The target was RsfS from Gammaproteobacteria, a ribosomal silencing factor that keeps the two ribosomal subunits from joining. Its binding site spanned helices rich in aromatic and aliphatic side chains, strands carrying hydrophobic and acidic residues, and the neighbouring loops.

Target sequence: MNAQPVLDAEALRDLAVSVLDDAKGEDIQVIDLRDRSSFADFMIVASGNSTRQVKAMADRLVQRAKAAGVQPLGVEGEREAEWVLVDLVDVVVHLMLPQTRAFYNIEKLWSAPPASQSAQI

The binder was a nanobody (VHH) with this starting sequence: QVQLQESGGGLVQAGGSLRLSCAASGFTSSIDAMGWYRQAPGKEREFVAAIQVDGSTNYADSVKGRFTISRDNAKNTVYLQMNSLKPEDTAVYYCAAPDPRDEDPKFYWGQGTQVTVSS

All structures and binding outcomes here were predicted by computer, and none was measured. Numbering runs sequentially along each chain and follows no antibody scheme. Each mutant was made from and compared with the baseline, the best design up to that point.

## N58D in CDR2

N58D was predicted to impair binding and was dropped. The binder's N58 had donated a hydrogen bond to the backbone of target K108. Aspartate lacks the amide hydrogens for this, which may explain the loss, although the mutant could not be placed reliably on the target.

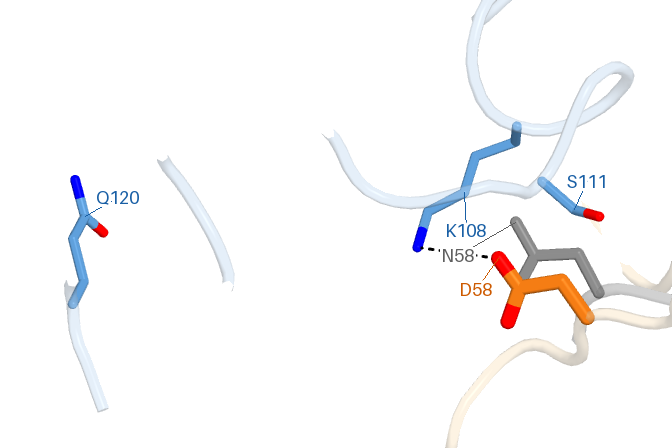
N58D near target K108, S111 and Q120, with the old side chain in gray, the new one in orange and target residues in blue. Here and below, any dashes link polar atoms that lie close in one sampled model; the text goes by what most predictions agree on, which may be fewer bonds.

## S56H in CDR2

S56H was predicted to be helpful and entered the baseline. Serine had only grazed target A112 and P113, and histidine made similarly faint contact with target R36. Elsewhere, binder D32 gained a hydrogen bond to target W110. The benefit may have been indirect, since the histidine's own contacts did not explain it.

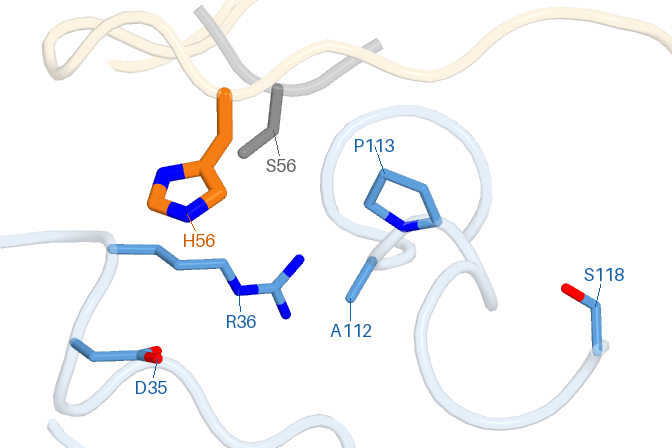
S56H with target D35, R36, A112 and P113.

## F107Y in CDR3

F107Y was predicted to be severely damaging, so phenylalanine stayed. Its ring had nestled among target W83, Y104, I106 and L109, whereas the mutant had no dependable binding mode. The added hydroxyl probably found neither room nor a polar partner in this hydrophobic patch.

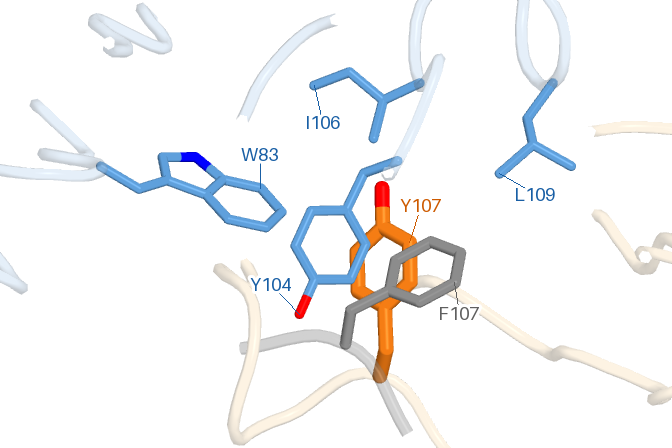
F107Y among target W83, Y104, I106 and L109.

## N58W in CDR2

N58W was predicted to be very harmful and was discarded. Asparagine had bonded to the backbone of target K108 and rested against target S111. No trustworthy complex emerged with tryptophan, whose bulky ring probably could not reproduce the small amide's bonding geometry.

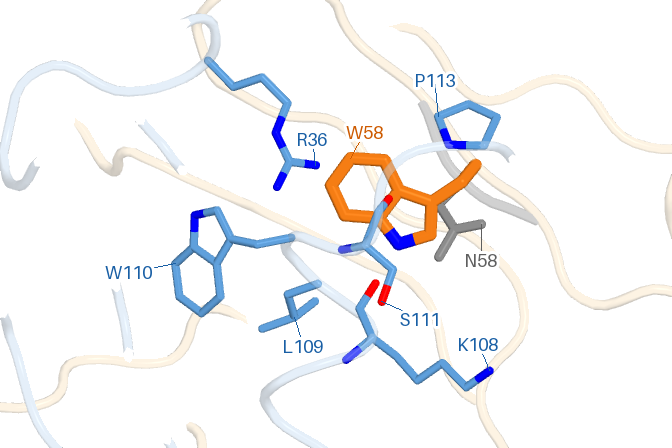
N58W laid onto the earlier design's pose, near target K108, L109, W110 and S111.

## R101E in CDR3

The charge reversal R101E was predicted to impair binding greatly and was rejected. Arginine had no consistent target contact in this baseline, and the mutant's placement was uncertain. In the starting design, however, it had formed a salt bridge with target D87, so glutamate may have been repelled there.

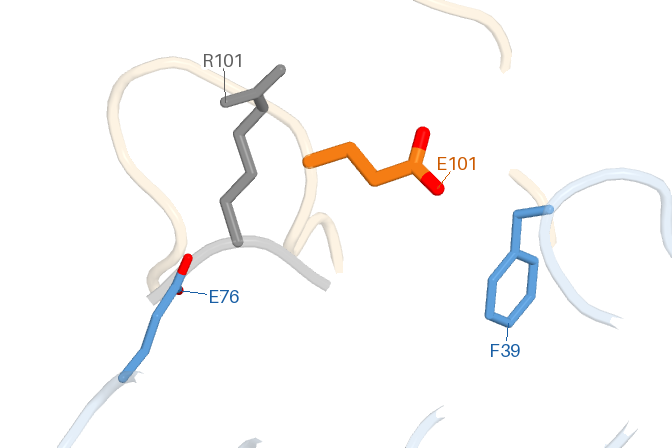
R101E laid onto the earlier design's pose, with target F39 and E76.

## K106W in CDR3

K106W was predicted to be tolerated, with no clear gain, and lysine remained. Lysine had touched target W83 and hydrogen-bonded to its backbone. Tryptophan gave up that bond but spread across target E76, G77, W83 and L85, while binder Q52 and N58 gained hydrogen bonds to target S111. The gains and losses apparently balanced.

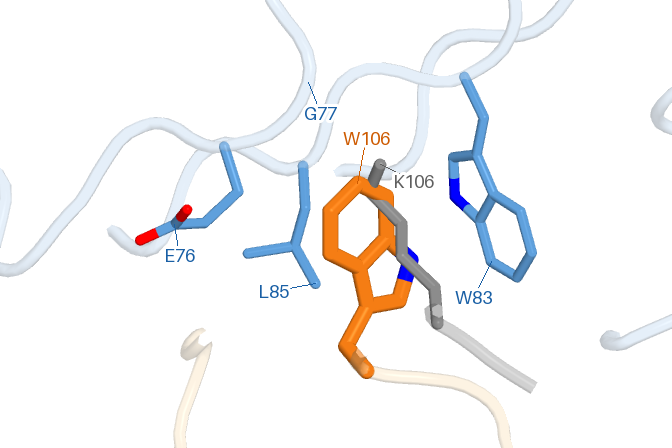
K106W beside target E76, G77, W83 and L85.

## D102G in CDR3

D102G was predicted to improve binding and was carried forward. Aspartate had merely brushed target E76, and glycine brushed both that residue and target L85, so direct contacts explained little. Removing a negative charge near an acidic surface, or freeing the loop to bend, may have helped.

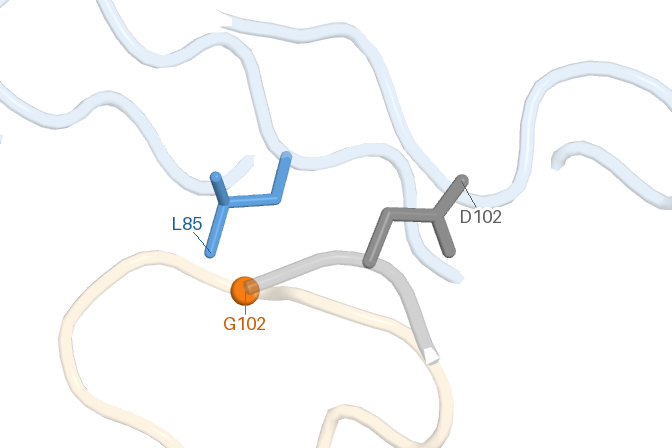
D102G near target L85, with the old binder laid onto the new pose.

## E103G in CDR3

E103G was predicted to be advantageous and joined the baseline. Glutamate had scarcely reached target E76, whereas the glycine backbone hydrogen-bonded to it. Binder K106 traded its contacts with target W83 and L85 for a salt bridge to target E76, and binder D104 engaged target W83 and Y104. Glycine's flexibility and lack of a side chain plausibly allowed this rearrangement.

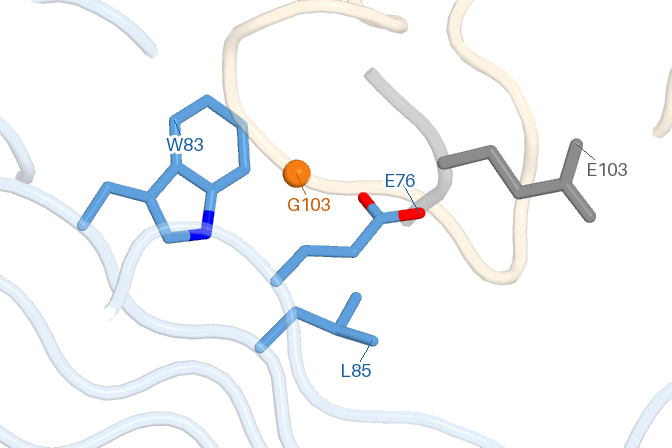
E103G near target E76, W83 and L85, with the old binder laid onto the new pose.

## P100W in CDR3

P100W was predicted to be highly damaging and was not kept. Proline had sat against target F39 and W110. Tryptophan also reached target W83, L85, H94 and I106, but in the binder's CDR1, D32 lost its hydrogen bonds to target S37 and W110, and A33 left target L109. The larger ring seemed to gain its contacts at CDR1's expense.

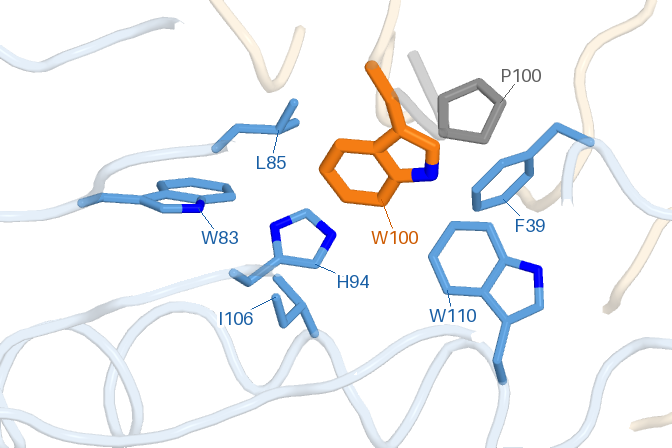
P100W among target F39, W83, L85, H94, I106 and W110, with the old binder laid onto the new pose.

## Q52L in CDR2

Q52L was predicted to be harmful, leaving the baseline unchanged. Glutamine had hydrogen-bonded to target R36 and S37 while leaning on target W110. Leucine touched target R36 and W110 but could not form those bonds, and binder D32 lost its own to target S37 and W110. The amide probably supported a polar network along this target loop.

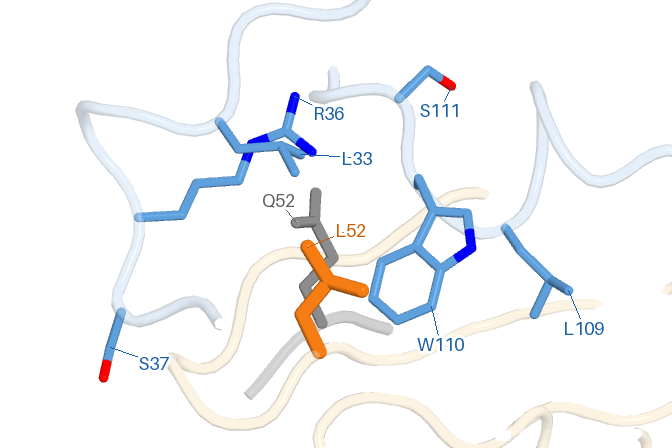
Q52L with target R36, S37, L109, W110 and S111.

## A50Y in CDR2

A50Y was predicted to impair binding severely, and alanine was retained. Its methyl group had fitted against target L109. The mutant yielded no credible bound structure, suggesting that there was too little space for an aromatic ring.

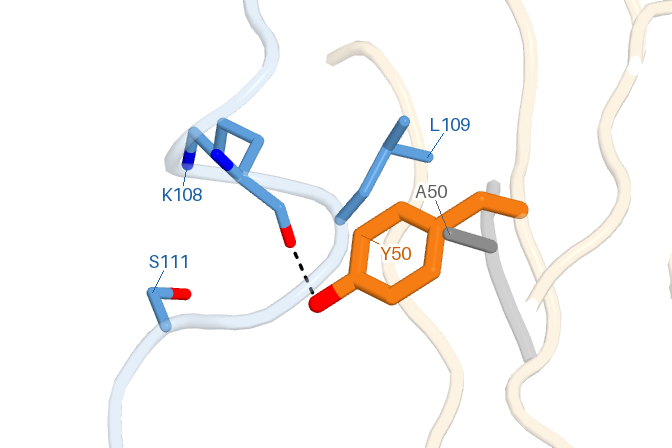
A50Y beside target K108, L109 and S111.

## R101H in CDR3

R101H was predicted to be damaging and was set aside. In this baseline, arginine formed a salt bridge with target D87 and hydrogen bonds to the backbones of target F39 and V89. Histidine managed only a hydrogen bond to target D87 and contact with target F39, while binder G103 lost its bond to target E76. The shorter, mostly neutral side chain probably could not anchor the loop as well.

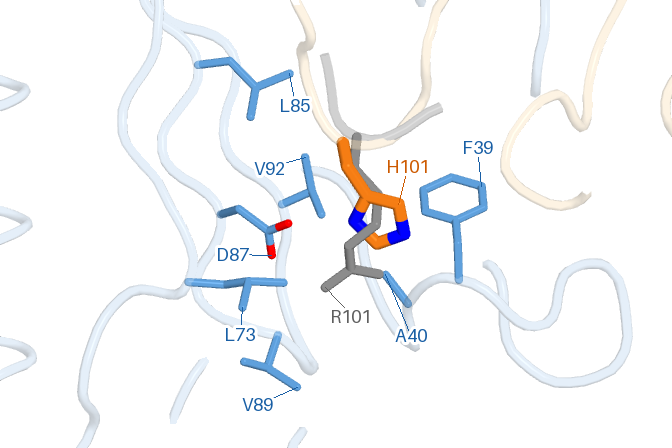
R101H with target F39, A40, D87 and V89.

## D104R in CDR3

Predicted to improve binding, D104R became part of the baseline. Aspartate had lain against target W83 and hydrogen-bonded to target Y104. Arginine kept the first contact and exchanged the second for a salt bridge with target E82. Its length and positive charge likely suited this acidic part of the site.

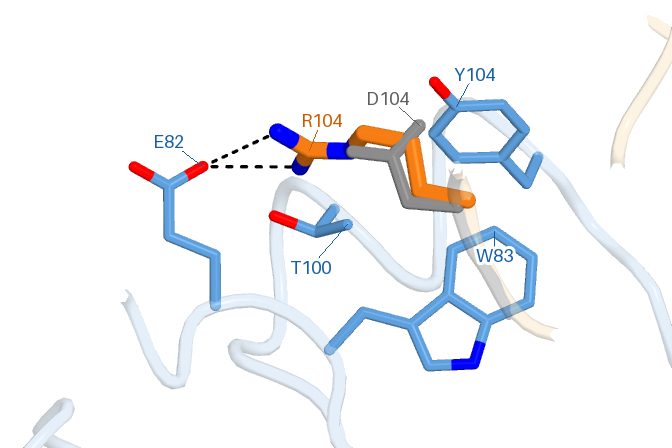
D104R with target E82, W83, T100 and Y104.

## N58Y in CDR2

N58Y was predicted to be harmful, so asparagine stayed. Tyrosine kept the contact with target S111 and both touched and hydrogen-bonded to target K108, but the bond to that residue's backbone disappeared. Together with the aspartate and tryptophan mutants, this suggested that the specific backbone bond mattered more than added surface.

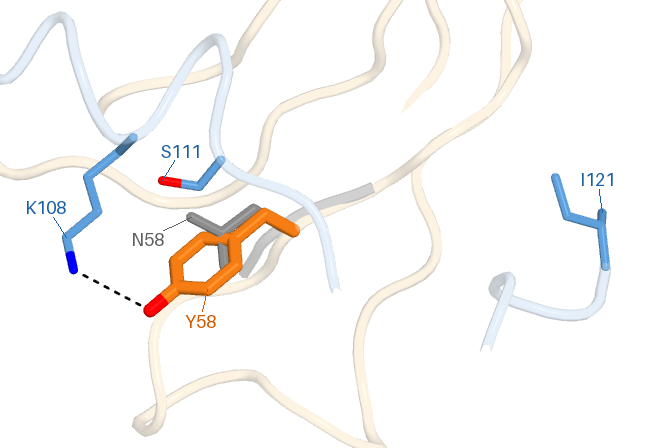
N58Y near target K108, S111 and I121.

## G103Q in CDR3

G103Q was predicted to impair binding sharply and was dropped. Glycine's backbone bond to target E76 vanished, and glutamine found no lasting partner. The salt bridges from binder R104 to target E82 and from binder K106 to target E76 also broke, implying that a side chain here disturbed the loop's shape.

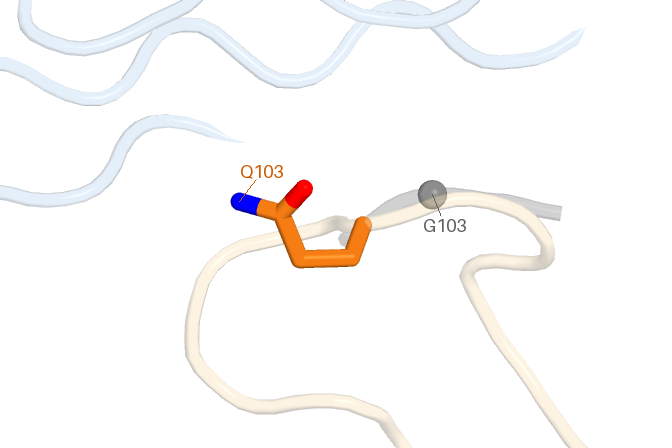
G103Q with the old binder laid onto the new pose and no target residue close enough to draw.

## P100Y in CDR3

P100Y was predicted to be very damaging, and proline remained. Tyrosine extended beyond target F39 and W110 to target M43, L85 and H94, but the nanobody shifted. Binder D32 lost its bond to target W110, and binder R101 lost its bonds to the target backbone. As with tryptophan, extra bulk appeared to displace neighbouring contacts.

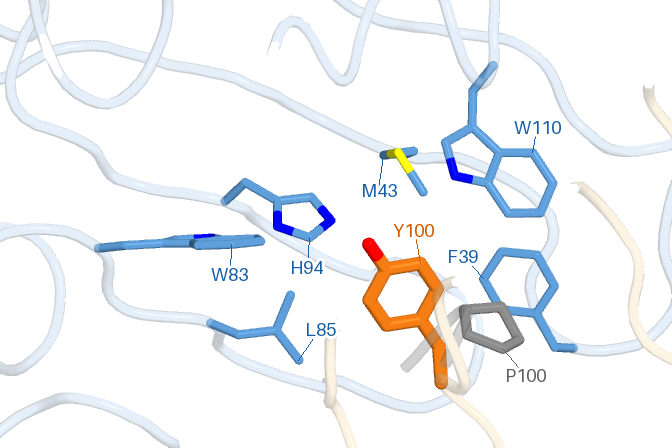
P100Y among target F39, M43, L85, H94 and W110.

## G103N in CDR3

G103N was predicted to be severely harmful and was rejected. Asparagine only skimmed target E76, without glycine's backbone bond, and binder R104 and K106 again lost their salt bridges. Since neutral amides fared poorly too, glycine's advantage over glutamate probably went beyond removing a charge.

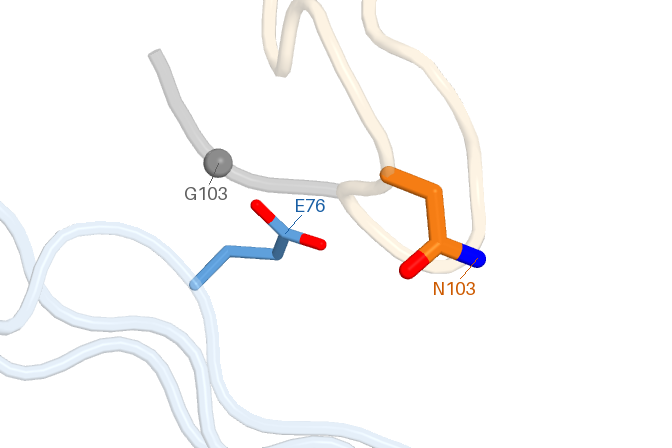
G103N near target E76, with the old binder laid onto the new pose.

## R101F in CDR3

R101F was predicted to impair binding greatly and was not adopted. Phenylalanine hardly reached target D87 and could replace neither arginine's salt bridge nor its bonds to the target backbone. Binder G103 and R104 also lost their links to target E76 and E82, consistent with arginine steadying the wider loop.

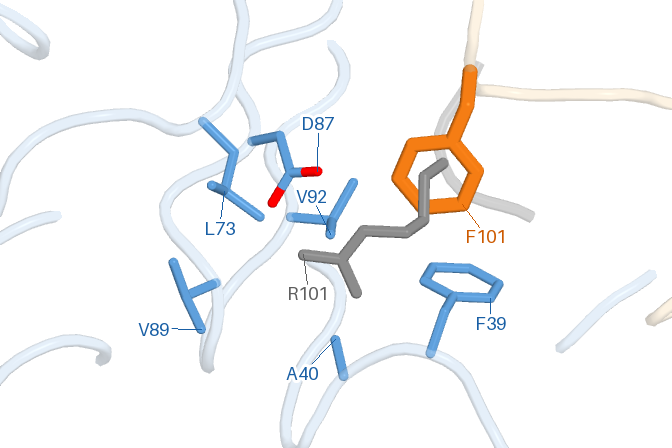
R101F with target F39, A40, D87 and V89.

## The resulting design

The best design carried S56H, D102G, E103G and D104R, and was predicted to bind far better than the start, with a confidently modelled interface.

Final sequence: QVQLQESGGGLVQAGGSLRLSCAASGFTSSIDAMGWYRQAPGKEREFVAAIQVDGHTNYADSVKGRFTISRDNAKNTVYLQMNSLKPEDTAVYYCAAPDPRGGRPKFYWGQGTQVTVSS

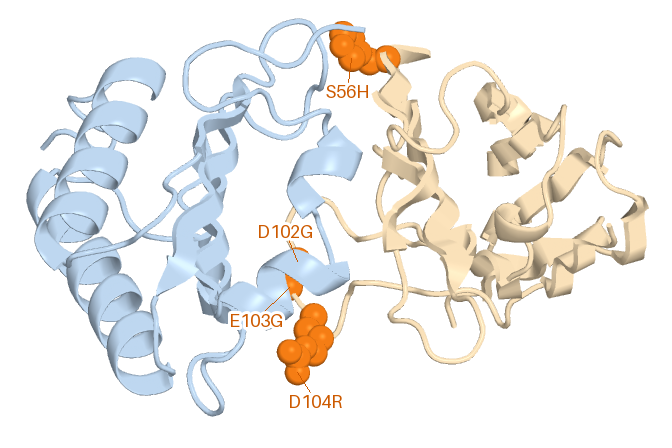
The whole final complex, with the target in pale blue, the binder in pale orange and side chains that differ from the start as orange spheres.

## What the predictions favored

The modelled interface centred on close hydrophobic contact. Binder F107 met target W83, Y104, I106 and L109, while the compact binder residues A33, A50, P98 and P100 covered target F39, L109 and W110. The binder's framework residues Y37, R45, F47 and W109 met the target stretch from F103 to L109, although they were never varied.

Around this core, the predictions favored precise polar partners on the binder: an amide at 52 for target R36, asparagine at 58 for the backbone of target K108, and arginine at 101 for target D87 and the nearby backbone. Histidine was preferred to serine at binder position 56, for unclear reasons. Facing target E76 and E82, the favored CDR3 was less acidic, with glycines at 102 and 103 and arginine at 104, while 106 accepted lysine or tryptophan.

In the binder, the predictions argued against large rings at 50, 58 and 100, a hydroxyl on F107, leucine at 52, acids at 58 and 101, and replacing R101 or G103. Extra contact was not favored when it cost the hydrogen bonds around the core.